# A minibinder for PAI 2, side chain by side chain

Our target was protease synthase and sporulation protein PAI 2 from Pseudomonadota, or possibly one domain of it. The site spanned a set of largely hydrophobic strands, along with neighboring helices and loops.

Here is the target sequence: MLQAHVARNNPLWHEVAQGSEVLVIFRAQDAYISPQWYPSKQDFHQQVPTWNYRVVHAFGRVTFHDDAQYVRRVVAKLTKSHEATQPTPWKMTDSPKEYIDAMLKKIVGVEIEITRLVGKFKLGQDEEARDIRGAGDALVSRNERGIGLAMLECADNKDI

And here is the starting minibinder, 94 residues long: VFMSSAEAVVVREDEEDTDDTPAARTRRTLRRSSRAMRRDSEGALSSEAALRAALREFMAETSGNGDPNVGQGIIVVETEAPGEYRAVAVEVLL

Every structure and every effect on binding here came from computation, with nothing measured at the bench. Each trial put mutations into the template, meaning the best design so far, and was compared with it. Mutated residues always belonged to the binder.

## The binder's helices against the target's strands

Trial 1 put tryptophan in place of Ser33, isoleucine in place of Met37 and glutamine in place of Glu91. Predicted affinity was maintained, so the template stayed. The tryptophan reached the target's Tyr53 and Val55, while the shorter isoleucine gave up methionine's broad patch for target Leu23. Glutamine preserved the hydrogen bond to target His82. Gains and losses may have cancelled.

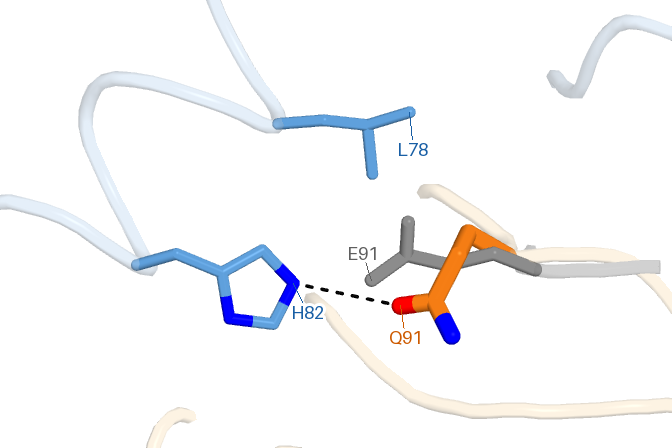
Glutamine in place of Glu91 near target Leu78 and His82, with the old side chain gray, the new one orange and target residues blue. Dashes in these pictures mark polar contacts in a single prediction; a bond that most other predictions lack is treated as absent in the text.

With valine in place of both Leu30 and Phe58 in trial 2, predicted affinity increased, and this became the template. Val30 settled against target Ile25, which leucine had only grazed. Val58 kept the target's Phe26, Ala28 and Phe121, exchanging Arg54, Val55 and Val56 for Arg27. Smaller side chains perhaps let the helices seat better, though neither mutation was tested alone.

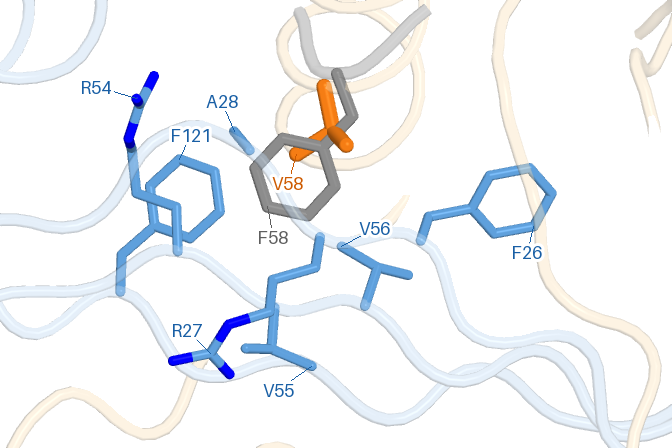
Valine in place of Phe58, among target residues including Phe26, Ala28 and Phe121.

## The binder's strands and loops

In simulations, the trial 3 variant, with proline in place of Ala6, asparagine in place of Ser63 and threonine in place of Leu93, bound about as favorably as the template and was set aside. Proline, which lacks an amide hydrogen, lost a backbone hydrogen bond to target Asn10. Position 63 remained peripheral, and threonine preserved the backbone pairing with target Gln3.

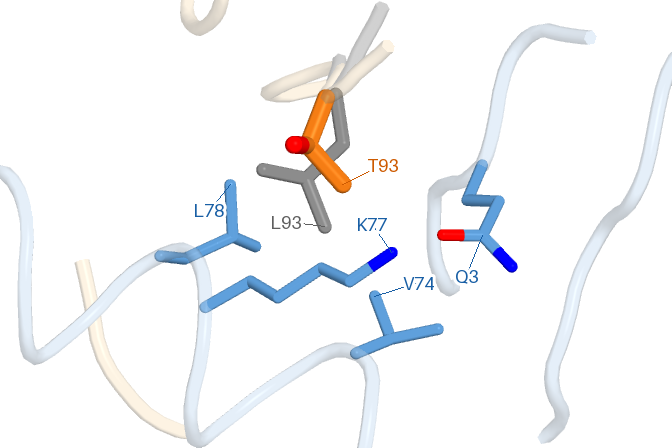
Threonine in place of Leu93, with target Gln3, Val74, Lys77 and Leu78.

Trial 4 put threonine in place of both Ala44 and Leu93. Predicted affinity held steady, leaving the template unchanged. Position 44 still only brushed the target. Thr93 again lost target Val74 but retained Gln3, Lys77 and Leu78, suggesting that leucine's extra reach was dispensable.

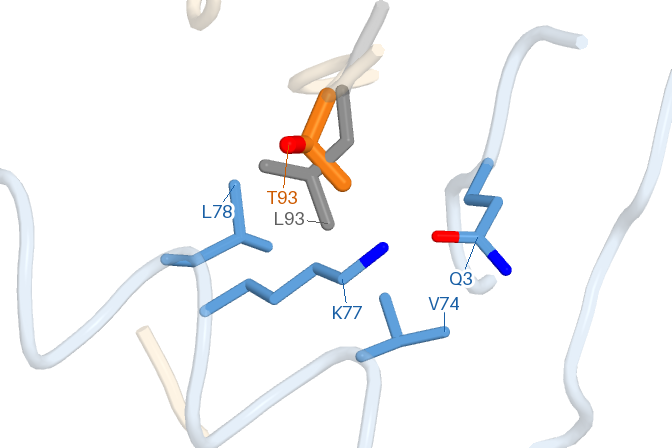
Target Gln3, Val74, Lys77 and Leu78 around threonine in place of Leu93.

With methionine in place of Ser5, glutamine in place of Ser33 and histidine in place of Arg86 in trial 5, computed affinity was maintained, as was the template. Methionine lost serine's hold on target Val6 and Ala7. Glutamine lay against target Arg27 without serine's hydrogen bond. Histidine replaced the salt bridge to target Glu15 with a hydrogen bond, which may have sufficed.

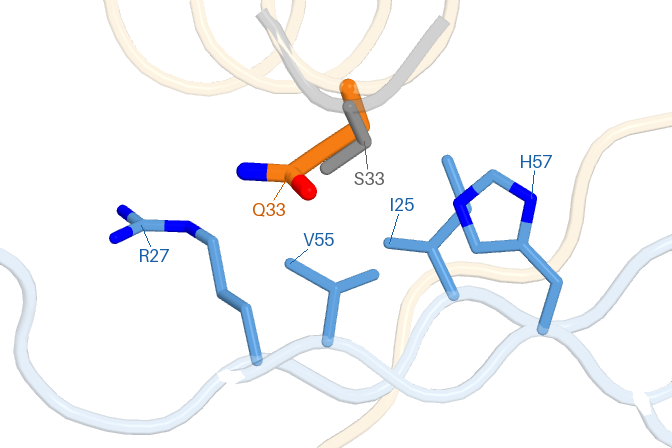
Glutamine in place of Ser33, with target Ile25, Arg27, Val55 and His57.

Modelled with asparagine in place of Ser63 and threonine in place of Val70, the trial 6 variant bound about as well as the template, which stayed. Asparagine hardly reached target His82. Threonine, shaped like valine but bearing a hydroxyl, kept target Leu78 and hydrogen-bonded to Ser81, without evident net benefit.

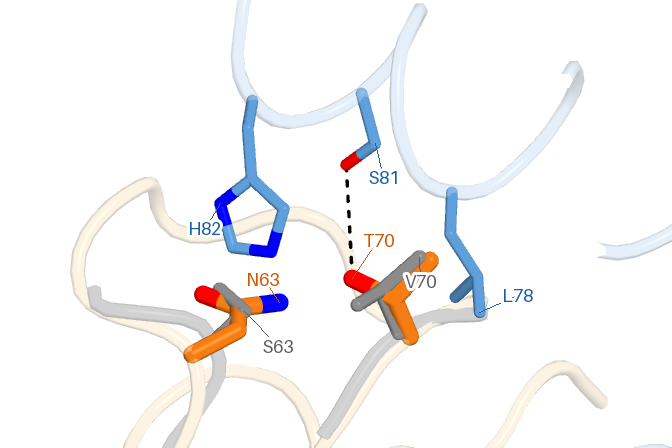
Threonine in place of Val70 and asparagine in place of Ser63, near target Leu78, Ser81 and His82.

## The charged rim

Trial 7 put alanine in place of Val30 and arginine in place of Glu57. Predicted affinity improved, and both were carried forward. Alanine largely withdrew from target Ile25. Position 57 switched its salt bridge from the target's Arg54 to Glu153 while staying against Phe121. The new pairing plausibly outweighed having a positive charge near target Arg54, which still had the binder's Glu61 as a partner.

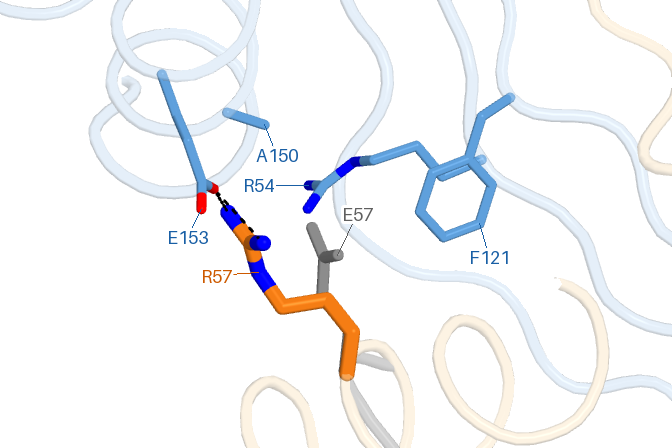
Arginine in place of Glu57, with target Arg54, Phe121, Ala150 and Glu153.

With serine in place of Arg39 and glutamate in place of Arg57 in trial 8, predicted affinity decreased, and the template stood. Position 39, previously without a stable partner, gained a backbone hydrogen bond to target Lys120. Glutamate returned to target Arg54 and abandoned Glu153, supporting the inference that the Glu153 bridge was the more useful.

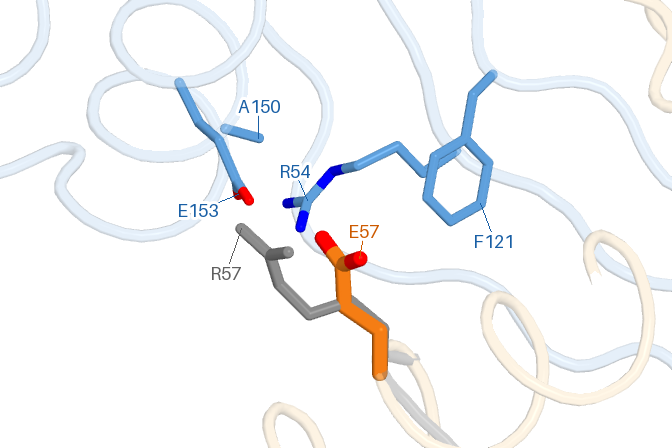
Glutamate in place of Arg57, with target Arg54, Phe121, Ala150 and Glu153.

In simulations, trial 9's variant, with leucine in place of Ser34, serine in place of Arg39 and glutamate in place of Arg57, roughly matched the template without replacing it. Glutamate again paired with target Arg54, and serine bonded to Lys120. Only Leu34 distinguished this from the previous variant, so it apparently offset the loss. Its glancing contacts with target Leu23 and His57 did not explain how.

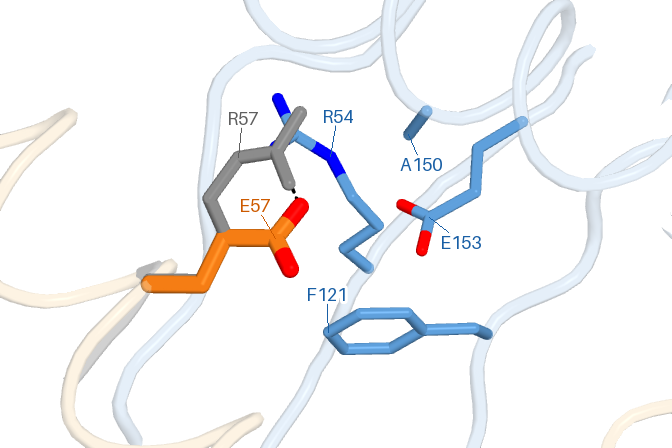
Target Arg54, Phe121, Ala150 and Glu153 around glutamate in place of Arg57.

Trial 10 put isoleucine in place of Ser4 and leucine in place of Arg86. Predicted affinity worsened, and both were dropped. Position 4 was marginal either way. Leu86, on the third strand, found target Leu12 but surrendered Pro11 and the salt bridge to Glu15. Since histidine had been tolerated here, losing the polar link altogether was a likely cause.

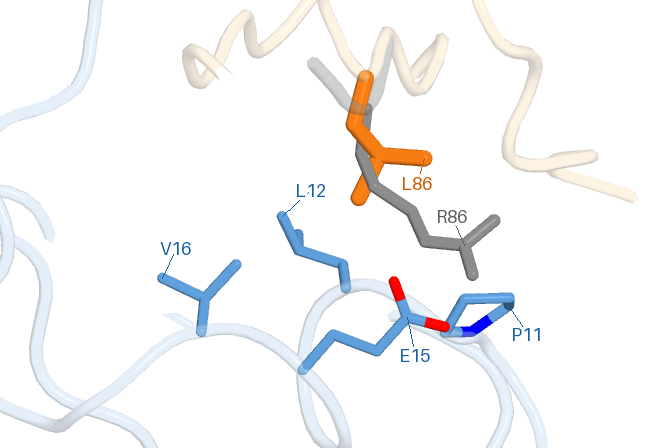
Leucine in place of Arg86, with target Pro11, Leu12, Glu15 and Val16.

With tyrosine in place of Ala44 and leucine in place of Glu61 in trial 11, computed affinity stayed level, and the template remained. Tyrosine leaned on target Lys120, while leucine traded the salt bridge with target Arg54 for nonpolar contact with Ala28. Added packing may have balanced the lost charge pair.

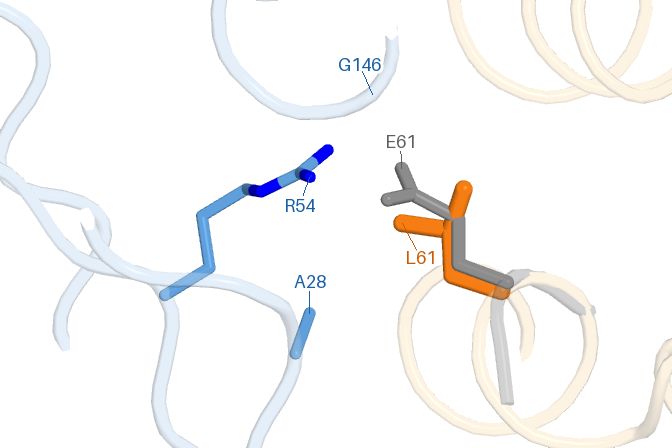
Leucine in place of Glu61, with target Ala28, Arg54 and Gly146.

Modelled with valine in place of Ala30, leucine in place of Ser34 and serine in place of Arg39, the trial 12 variant bound more favorably and became the template. Valine regained target Ile25, serine hydrogen-bonded to Lys120 where arginine had made no lasting contact, and leucine skimmed Leu23 and His57. Both hydrophobic fit and the new bond could have contributed.

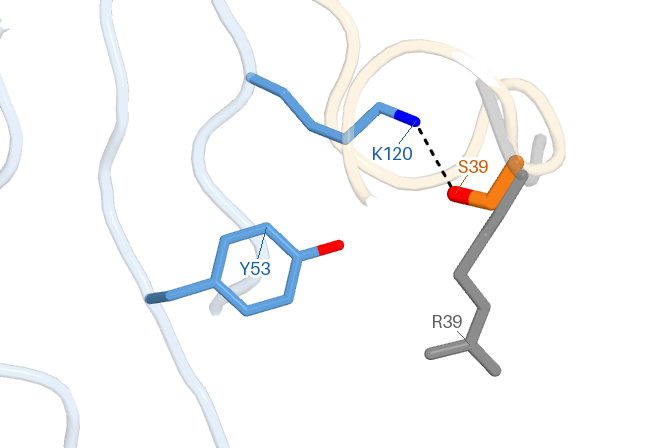
Serine in place of Arg39, with target Tyr53 and Lys120.

## The hydrophobic patches

Trial 13 put tyrosine in place of Phe2, glutamate in place of Ser39 and tyrosine in place of Gly43. Predicted affinity was maintained, and the template stayed. Phenylalanine had nestled among the target's Val75, Trp90, Met92, Ile100, Met103 and Leu104. Tyr2 left that pocket, perhaps because its hydroxyl was costly to bury. In possible compensation, Tyr43 added contact with target Lys122, while Glu39 held Lys120 through a backbone hydrogen bond.

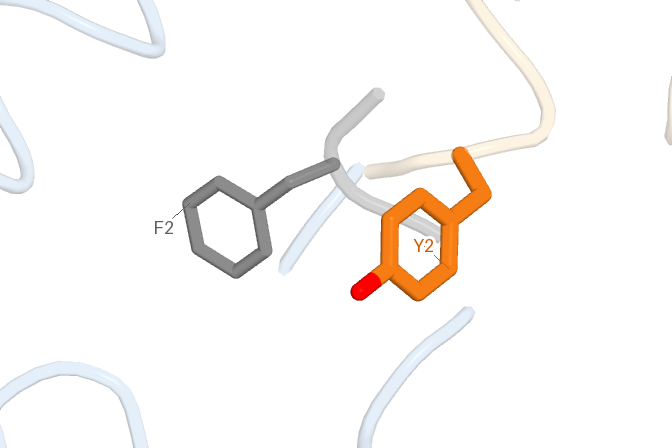
Tyrosine in place of Phe2, with the old binder laid onto the new pose and no target residue near enough to draw.

With tyrosine in place of Phe2 and methionine in place of Ser5 in trial 14, predicted affinity again changed little, and neither was kept. Tyrosine only grazed target Val75 and Thr79, and methionine let go of Val6 and Ala7. The contacts did not explain why leaving the pocket cost so little.

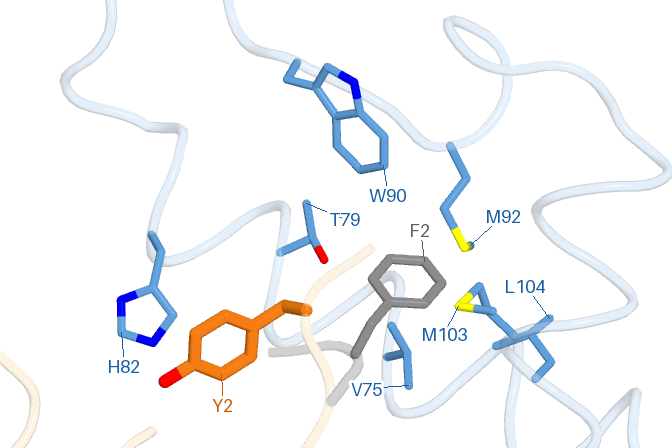
Tyrosine in place of Phe2, with target residues including Val75, Trp90, Met92 and Met103.

In simulations, trial 15's variant, with isoleucine in place of both Leu93 and Leu94, bound about as favorably as the template, which stood. Ile93 kept the backbone pairing with target Gln3 and added Val74, while Ile94 rested more firmly on target Leu2. Side-chain shape seemed to matter little at this end of the binder.

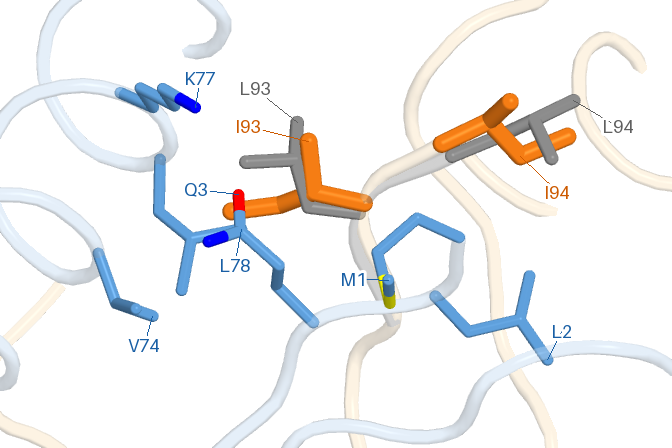
Isoleucine in place of Leu93 and Leu94, with target residues including Leu2, Gln3, Val74 and Leu78.

Trial 16 put tryptophan in place of Ala36 and aspartate in place of Val76. Predicted affinity held, and so did the template. Tryptophan extended from target Tyr53 onto Arg27, Asp30 and Val55. Aspartate preserved the second strand's backbone pairing but set a charge against the target's hydrophobic Leu23 and Ile25. The effects may have cancelled, or both may have been small.

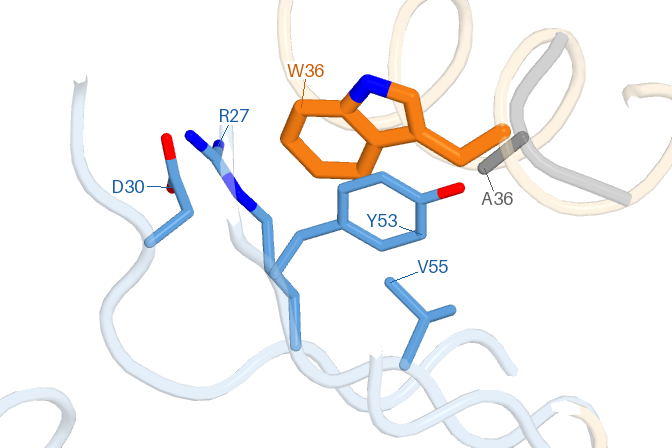
Tryptophan in place of Ala36, with target Arg27, Asp30, Tyr53 and Val55.

## The whole interface

The best design came from trial 12 and was predicted to bind far better than the start. It carried valine in place of Leu30 and Phe58, leucine in place of Ser34, serine in place of Arg39 and arginine in place of Glu57.

Here is its sequence: VFMSSAEAVVVREDEEDTDDTPAARTRRTVRRSLRAMRSDSEGALSSEAALRAALRRVMAETSGNGDPNVGQGIIVVETEAPGEYRAVAVEVLL

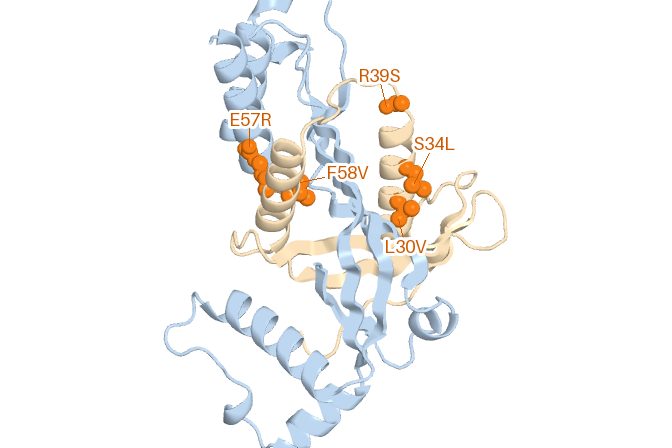
The final complex, with the target pale blue, the binder pale orange and side chains differing from the start as orange spheres.

So what did this target want? The predictions favored a binder built on backbone pairing, with its Gly43, Leu45, Ile74, Val76 and Leu93 bonded to the target's Phe121, Gly119, Ile25, Leu23 and Gln3, respectively. Around that framework they favored modest hydrophobic side chains: Val30 on target Ile25, Val58 on target Phe26 and Phe121, and Leu34 at the margin. The binder's Met37 and Phe2 covered broad patches, although variants lacking them held level.

Among polar positions, the favored combination placed Arg57 opposite target Glu153, Ser39 beside target Lys120, and a charged or hydrogen-bonding side chain at 86 facing target Glu15. The predictions argued against glutamate at 57 and a purely nonpolar residue at 86, and extra aromatic bulk brought no net gain. Because mutations always came in groups, each of these preferences remained an inference.